Antibody variants against a Burkholderiales carboxymuconolactone decarboxylase family protein

The target was a carboxymuconolactone decarboxylase family protein from Burkholderiales, or possibly one domain of it: MLTTERKPSSAVLAAANAQAMAHYRDMRVALMPAPGVDTATCEIVLAMQLALRGHEVPFKVHAMRAMAQGVSPSQLEGLLMAGLGVTFVAFEAARALEWLREAQAEAHQSASLPNSNDPGPGPQ

The starting binder was an antibody Fv: VH: QVQLQQSGPRLVRPSQTLSLTCAISGDSVSNIFSSWSWIRQSPSRGLEWLGRTYSDEGLRNKYAVSVESRITVNPDTSRNQFTLQLNSVTPEDTALYYCARTSFVVDPPLAFGYWGQGTLVTVSS VL: QSALTQPASVSGSPGQSITISCTGTSSEVGGGSFIHWYQQHPDKAPKVLLYEDSKRASGVSSRFSGSKSGNTASLTISGLQAEDQADYHCQSSGIGSPPVFGGGTKLTVL

Modelled complex:
């Protein structure tokens, strides 16, 4: 079960109708951020909704966008835990915490890699 | 180990554009887990964050209000570097300029964990 | 954007403890924001000492500790040593806010 090339939903949909997906992207741009709400807050809300719905890839995308706006991993963990017993049951909170830890592990690997594309001698 | 190596001119005339380059090794300017900033330091202002670039197109650039009309920070993925352009400089832009990396998820998150060596830029005629 | 307030200088003798304060607004220092601390020796780039108010960066001595109360963050250096003589900067990171630095504190070890 280690498939590494699953396309994002947006790419699959764009192959079916690129013009419609261009309008969809414009709608997404027009909706963000909500009036009177900063971008970080909007991204946090989307990430928490996606966590509840069990959408791993979109959750990771919007969690990263929140962190790019100054939200720490520990703050996201706290927000997920704040939902436990209110909106999240145990497995929902636990899986989203694991998704966040996976993003941290991926980041550690990226930051630690030496020049992995160092070409050897020869016709390669 | 992540290393940041700066280059660029050390003397710029007033009204011209200050341009600096920061070359990255041990990481990628396109890394979705990091953002890349310019910070300057002067005796009168101390450390001052100027702006950053990030790989997400919708969040690509963020600039300090004090310079936002004059600044551009651009990534260059083919050379694995990023640049500062500061237009219409005055002697008040004289400072020691640093590039720096913020990681969102790797310790220390949200802090500037890696810095370039610094470039003292003097703005005078 | 405003700068965080630090004392311009502090001094201490070897073996003593000193504290450097960093004061701002509730949005800069209070809940929902973190304070990071940097050490900068002459002619060197800043180096992160503490992050998220009190967490030590890798390789930083336990002599460095951080705390936050109300709108003031504090860096405490115990067992002061000659090599601690440097400039110290605080920096806030807040959700949706740009990074803001303090004015810096010069520590002199007598």
């Amino acid at each position: 079960m280690l498939t590494t090339e699953r396309k994002p939903s947006s790419a699959v949909l764009a192959a079916a109708n690129a013009q419609a997906m261009a309008h969809y992207r414009d709608m997404r741009v027009a909706l963000m951020p909500a009036p009177g709400v900063d971008t970080a807050t909007c991204e946090i809300v989307l990430a928490m909704q996606l966590a509840l719905r069990g959408h791993e890839v979109p959750f990771k995308v919007h969690a990263m966008r929140a962190m790019a706006q100054g939200v720490s991993p520990s703050q996201l963990e706290g927000l997920l835990m704040a939902g436990l017993g209110v909106t999240f049951v145990a497995f929902e909170a636990a899986r989203a915490l694991e998704w966040l830890r996976e993003a941290q592990a991926e980041a550690h690997q990226s930051a630690s890699l030496p020049n992995s594309n160092d070409p050897g001698p020869g016709p390669q | 180990q992540v290393q940041l190596q700066q280059s660029g001119p050390r003397l710029v005339r007033p009204s011209q554009t200050l341009s600096l380059t920061c070359a990255i090794s041990g990481d990628s300017v396109s890394n979705i887990f990091s953002s890349w900033s310019w910070i300057r330091q002067s005796p009168s202002r101390g450390l001052e964050w100027l702006g950053r670039t990030y790989s997400d197109e919708g969040l690509r650039n963020k600039y300090a209000v004090s310079v936002e009309s004059r600044i551009t920070v651009n990534p260059d993925t083919s050379r694995n570097q990023f640049t500062l352009q500061l237009n219409s400089v005055t002697p008040e832009d004289t400072a020691l300029y640093y590039c720096a990396r913020t990681s969102f998820v790797v310790d220390p998150p949200l802090a500037f964990g890696y810095w370039g060596q610094g470039t003292l830029v003097t703005v005078s005629s | 954007q405003s700068a965080l307030t630090q004392p311009a200088s502090v001094s201490g003798s070897p073996g003593q403890s000193i504290t450097i304060s960093c004061t701002g607004t509730s949005s800069e220092v209070g809940g929902g924001s973190f304070i990071h601390w940097y050490q900068q020796h002459p002619d060197k780039a800043p180096k992160v000492l503490l992050y998220e108010d009190s967490k030590r960066a890798s390789g930083v001595s336990s002599r460095f500790s951080g705390s936050k109360s109300g709108n003031t963050a504090s860096l405490t250096i115990s067992g002061l040593q000659a090599e601690d003589q440097a400039d110290y900067h605080c920096q806030s990171s807040g959700i949706g806010s740009p990074p803001v630095f303090g004015g810096g504190t010069k520590l002199t070890v007598l």

Numbering is sequential along each chain, with no antibody scheme applied. H: marks the heavy chain, L: the light chain, and residues without a prefix belong to the target. Every structure and every effect on binding described here was predicted by computation, not measured.

The site centered on two target segments, M64 to Q75 and the helix carrying Q104, A107 and H108. CDR-H3 spanned them with H:F104, H:V105 and H:V106, joined by H:F33 from CDR-H1. CDR-H2 faced R65 and A68. The light chain met the G70 to S72 loop and its flanks, where L:G96 and Q69 shared a backbone hydrogen bond.

The first mutant turned two acids into amides, H:D56N and H:D107N. H:D56 in CDR-H2 had formed a salt bridge with R65, while H:D107 in CDR-H3 had no consistent partner. The pair was computed to be unfavorable, and the start remained the running best. The mutant could not be placed reliably on the target. Asparagine cannot offer arginine a complementary charge, which was a plausible cost, although neither edit was tested alone.

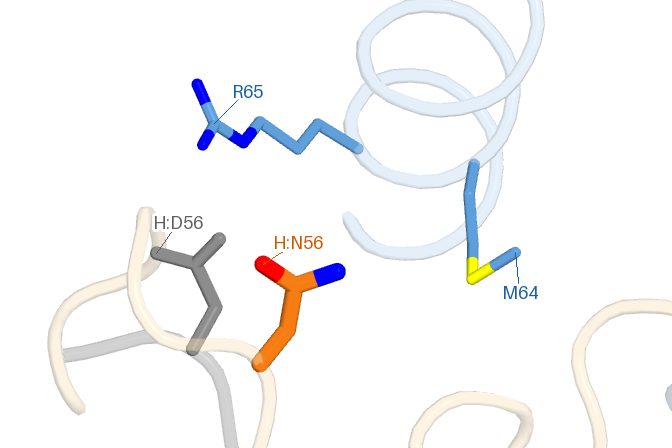
H:D56N beside M64 and R65, with the old side chain in gray, the new one in orange and target residues in blue. Each close-up shows one of several predicted models, with close polar atoms joined by dashes; a bond that most other predictions lack is treated as absent in the text.

Next came H:F104L and H:V106L, both in CDR-H3. The phenylalanine had rested on M64, M67 and A68, and the valine against H108. Predicted affinity fell, and no dependable complex emerged. Both positions stayed hydrophobic, so shape may have mattered: leucine lacks the broad, flat face that a ring presents to methionines.

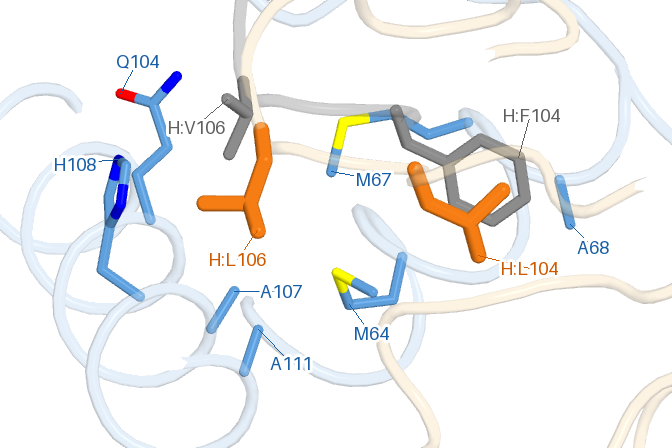
H:F104L and H:V106L with M64, M67, A68 and H108.

H:R52M and H:R101Y were then combined with L:I95Q. The arginines had only grazed A68 and A111, respectively, whereas L:I95 in CDR-L3 lay against V71. This mutant ranked lower than the start, with its orientation unresolved. A polar amide would be a poorer partner for V71, though the arginines might also have supported the antibody's own loops.

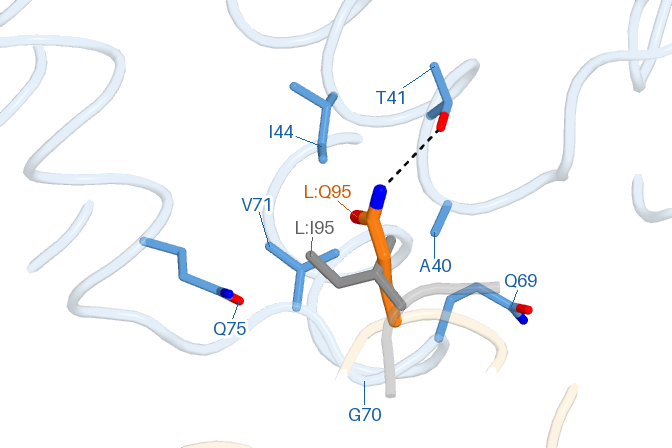
L:I95Q near V71, with A40, I44 and Q69 around it.

Another mutant carried H:R52Y, H:L110Y and L:G94K. H:L110 in CDR-H3 had sat against G70 and S72, while H:R52 brushed A68 and L:G94 brushed Q69 and G70. It underperformed the start in silico and gave no trustworthy binding geometry. Two larger side chains aimed at the same short target loop may have crowded it.

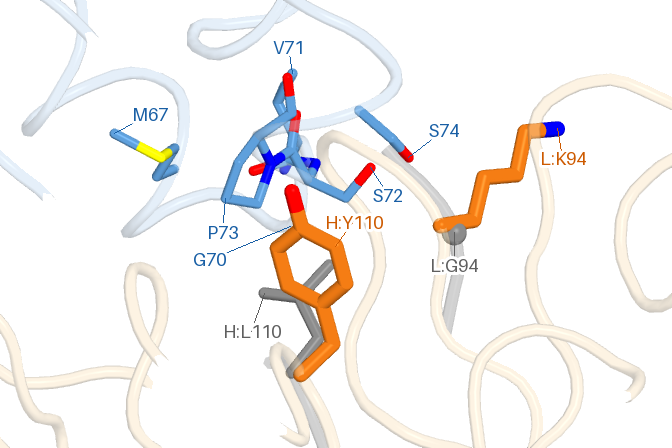
H:L110Y and L:G94K by G70, V71 and S72.

H:R52Y and H:F104L were also tried together, changing the arginine at the edge of A68 and the ring over M64, M67 and A68. Predicted affinity decreased, and the model was too uncertain to read contacts from. That fitted a need for the ring, but the tyrosine could equally have contributed.

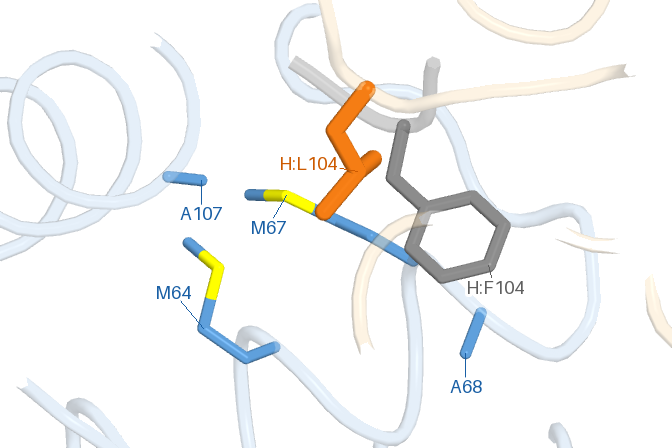
H:F104L with M64, M67, A68 and A107.

The next set was H:G26V, H:F33K and H:D56Y. In CDR-H1, H:G26 had scarcely reached A111 and H:F33 had covered M64 and A107, while H:D56 held the salt bridge to R65. The combination was computed to be unfavorable, with no settled placement. Putting a charge on a nonpolar patch and taking one away from R65 were both likely liabilities.

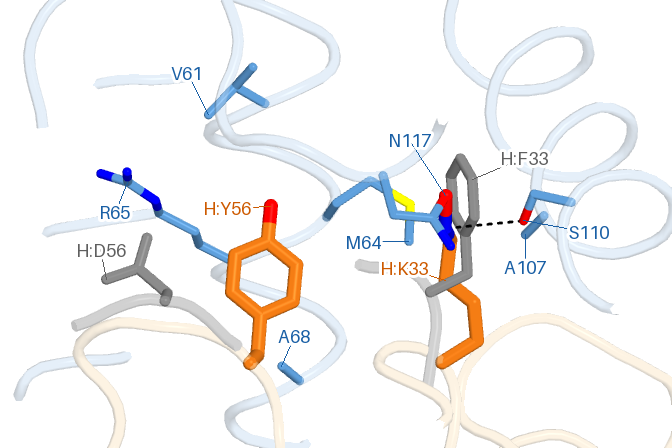
H:F33K and H:D56Y with M64, R65 and A107.

H:S103H and H:D107P changed two CDR-H3 residues that had made no lasting contact with the target. Predicted affinity rose, and this mutant became the running best. H:H103 lightly touched A107 and A111, H:P107 just reached H108, and H:F33 gained contact with S110. Such light touches explained little by themselves. Proline restricts the backbone and may have steadied the loop carrying the hydrophobic residues, but its share could not be separated from the histidine's.

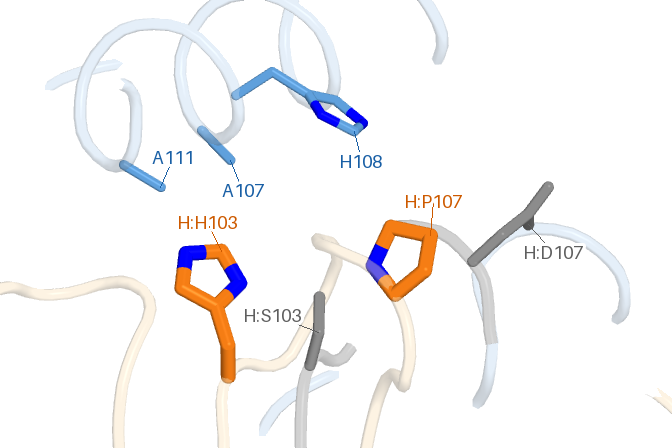
H:S103H and H:D107P opposite A107, H108 and A111.

On that background came H:F33Y and H:H103N. The phenylalanine now lay among M1, M64, E106, A107 and S110, and the histidine skimmed A107 and A111. Predicted affinity was essentially unchanged, so neither edit was kept. The tyrosine retained M64, E106 and A107 and hydrogen-bonded to E106, while the asparagine made the same light contacts as the histidine. Elsewhere H:L59 gained A68 and H:V106 gained A107, but H:D56 lost its packing against R65 and H:V105 lost Q104. The gains and losses may simply have cancelled.

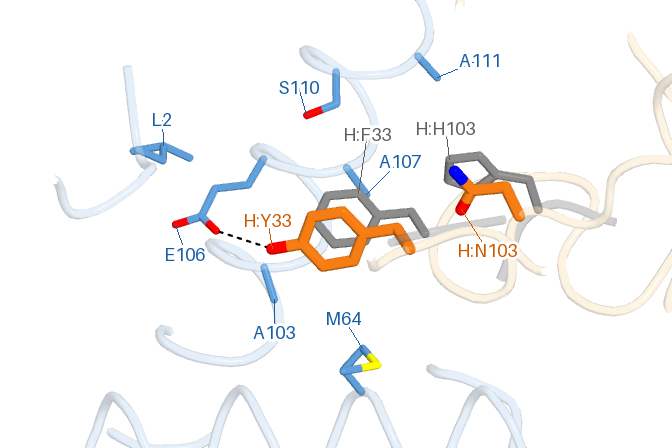
H:F33Y and H:H103N with M64, E106, A107 and A111.

H:I32L, H:H103G and H:V105N followed. H:I32 had been marginally in contact with M1, as had H:H103 with A107 and A111, but H:V105 was seated against Q104, A107 and H108. This mutant ranked far lower than the running best and had no reliable docked arrangement. Asparagine would be costly to bury in the valine's place without hydrogen-bond partners, and glycine may also have loosened CDR-H3.

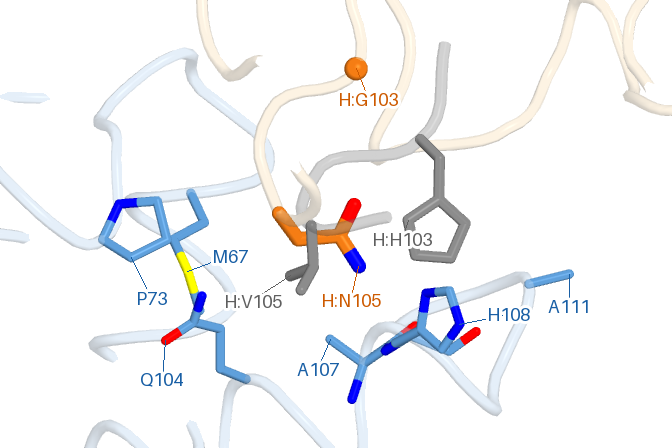
H:V105N and H:H103G beside Q104, A107, H108 and A111.

The next mutant combined H:N31G, H:F33E and H:F104D. H:N31 had grazed S110, H:F33 had occupied the patch around M64 and A107, and H:F104 had covered M67 and A68. Predicted affinity fell sharply, leaving no credible model of the complex. Exchanging two rings for carboxylates probably removed much of the nonpolar contact and added a penalty for stripping water from the charges.

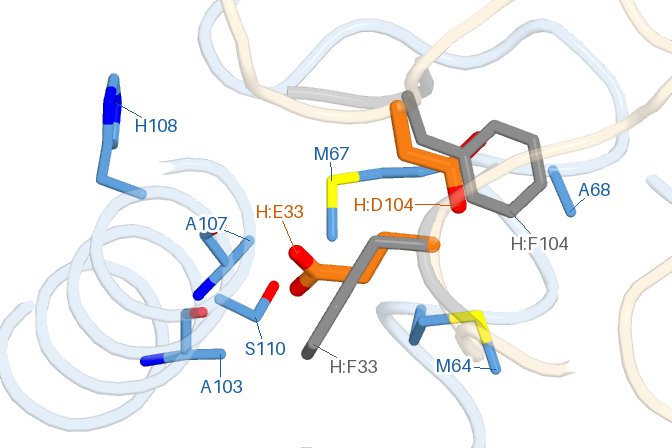
H:F33E and H:F104D with M64, M67, A68 and A107.

H:F33Y then returned alongside H:R60K and L:S93Q. H:F33 still touched M1, M64, E106, A107 and S110. H:R60 in CDR-H2 hydrogen-bonded to the backbone of M32, and L:S93 in CDR-L3 had no regular partner. The mutant outperformed the running best in silico, and all three edits were carried forward. H:Y33 lay against M64, A107 and S110, H:K60 bonded to the backbones of both V29 and M32, and L:Q93 just reached G70. A lysine ammonium group suits exposed backbone carbonyls, so the added bond was a reasonable explanation. The tyrosine had brought no net gain with its earlier partner, but no edit here was isolated.

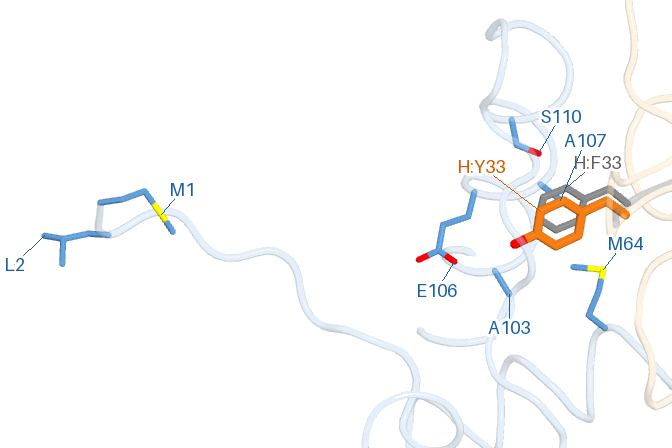
H:F33Y with M64, E106, A107 and S110.

H:I32Q, H:Y54H and H:L110F were tested next. H:I32 had no persistent contact in this design, H:Y54 in CDR-H2 hydrogen-bonded to Q69, and H:L110 rested on G70. The set was computed to be strongly unfavorable, and its position on the target was uncertain. The shorter histidine might not have reached Q69, and a rigid ring at H:110 may have fitted poorly so close to the target backbone.

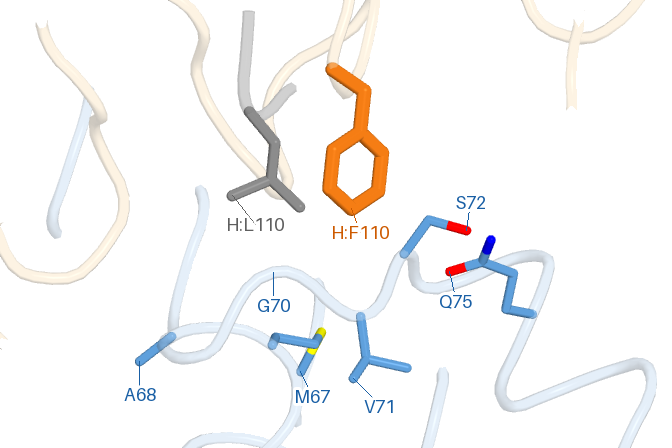
H:L110F near A68, G70 and S72.

H:L59V and H:V106S trimmed the CDR-H2 leucine lying along R65 and replaced the valine against H108. Predicted affinity decreased, and the running best stood. H:V59 kept R65, but H:S106 hardly met H108, and the antibody shifted on the target. H:Y33 traded S110 for A103, H:Y54 traded its Q69 hydrogen bond for contact with A68, H:V105 gained M67, and H:K60 lost its bond to M32. Weaker nonpolar support at either edited position could have allowed that slide.

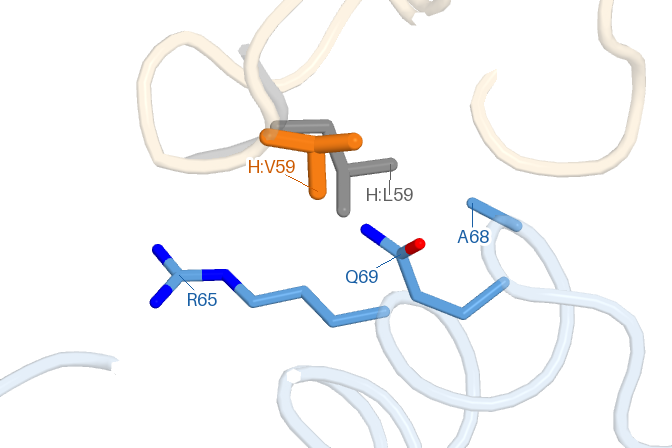
H:L59V beside R65, A68 and Q69.

H:Y33G was paired with H:V106L. The tyrosine had covered M64, A107 and S110, and the valine had met H108. The mutant ranked lower. H:L106 still touched H108, whereas H:G33 made no stable contact. H:Y54 gained A68, but H:V105 lost M64 and H:E57 lost a salt bridge to R25. The missing ring seemed the likelier cause, though leucine at H:106 was never shown to be harmless.

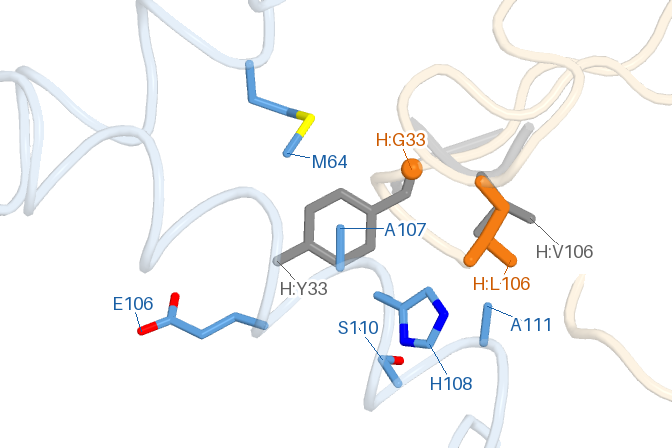
H:Y33G and H:V106L with M64, A107, H108 and S110.

Three CDR-H3 edits came together in H:F104G, H:V105L and H:L110G. H:F104 had contacted M64, M67 and A68, H:V105 had contacted M64, Q104 and A107, and H:L110 had lain on G70. The mutant underperformed by a wide margin in silico, with no well-defined binding mode. The glycines presumably removed packing surface and made the loop more flexible, and a larger residue between them did not compensate.

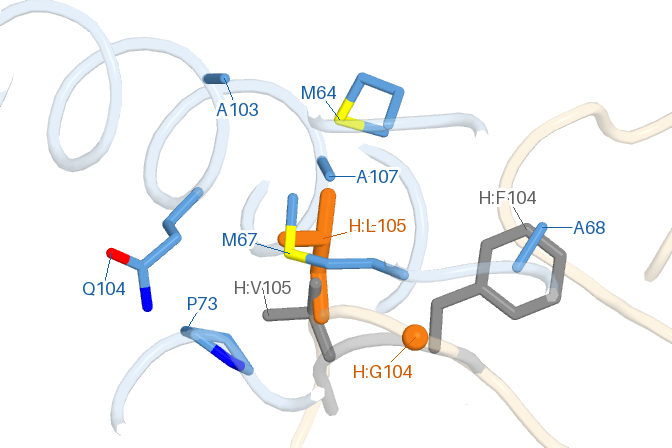
H:V105L and H:F104G facing M64, M67, A68, Q104 and A107.

H:F104G was also combined with L:I95R, changing the ring over M64, M67 and A68 and the isoleucine against V71. Predicted affinity fell steeply, and the contacts could not be assigned with confidence. The loss of the ring was again a suspect, as was a long, charged side chain beside the nonpolar V71.

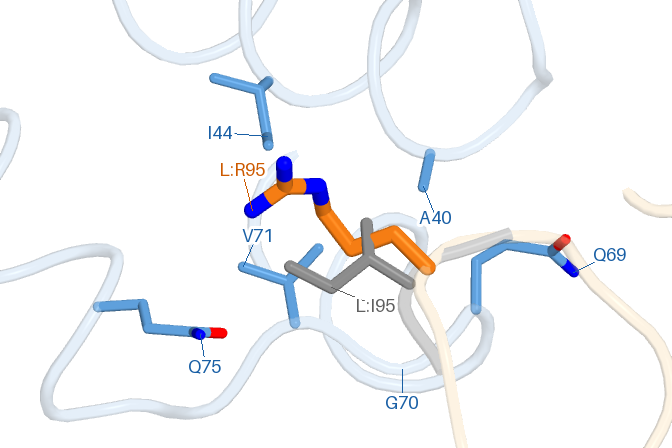
L:I95R with A40, I44, V71 and Q75.

H:N31D and H:S34V in CDR-H1 were joined by H:E57Y in CDR-H2. H:N31 had brushed S110, H:S34 had no sustained contact, and H:E57 formed the salt bridge with R25. Predicted affinity increased, making this the running best. H:Y57 now lay against R25, neither H:D31 nor H:V34 engaged the target consistently, and H:H103 lost contact with A107. An aromatic ring can stack on arginine, and that may have been worth more than a salt bridge competing with water. Indirect effects of the CDR-H1 edits remained possible.

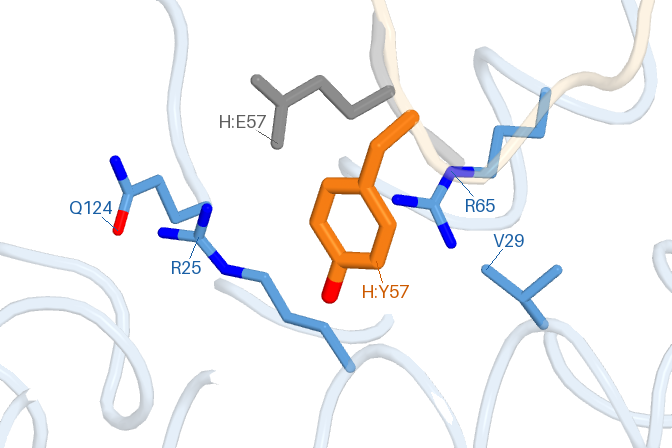
H:E57Y with R25, V29 and R65.

That mutant was the best design overall: VH: QVQLQQSGPRLVRPSQTLSLTCAISGDSVSDIYVSWSWIRQSPSRGLEWLGRTYSDYGLKNKYAVSVESRITVNPDTSRNQFTLQLNSVTPEDTALYYCARTHFVVPPPLAFGYWGQGTLVTVSS VL: QSALTQPASVSGSPGQSITISCTGTSSEVGGGSFIHWYQQHPDKAPKVLLYEDSKRASGVSSRFSGSKSGNTASLTISGLQAEDQADYHCQSQGIGSPPVFGGGTKLTVL

It carried H:N31D, H:F33Y, H:S34V, H:E57Y, H:R60K, H:S103H, H:D107P and L:S93Q. It ranked far higher than the start, and its interface was predicted with moderate confidence.

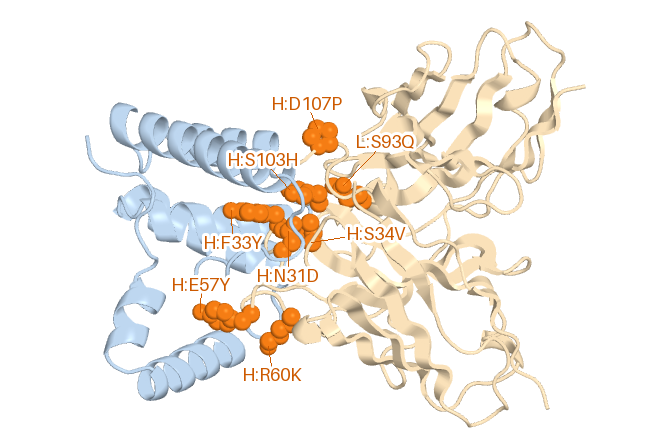
The whole final complex, with the target in pale blue, the binder in pale orange and side chains that differ from the start as orange spheres.

Taken together, the predictions favored a hydrophobic center spanning the two target helices. That meant an aromatic ring at H:33 over M64, A107 and S110, phenylalanine at H:104 over M64 and A68, and compact valines at H:105 and H:106 against Q104, A107 and H108. Histidine at H:103 and proline at H:107 were favored as a pair flanking that CDR-H3 segment. In CDR-H2, the preferred arrangement gave R65 an aspartate at H:56 and a leucine at H:59, gave R25 a tyrosine at H:57, and offered the V29 and M32 backbone a lysine at H:60. Around A68 to V71, it retained leucine at H:110, isoleucine at L:95 and the backbone bond from L:G96 to Q69.

The predictions disfavored mutants that put charge or glycine in place of the central rings, made the valines polar, removed the acid facing R65, or added bulk or charge beside the G70 to S72 loop. Because every mutant carried several edits, these preferences were firmer for the combinations than for any single position.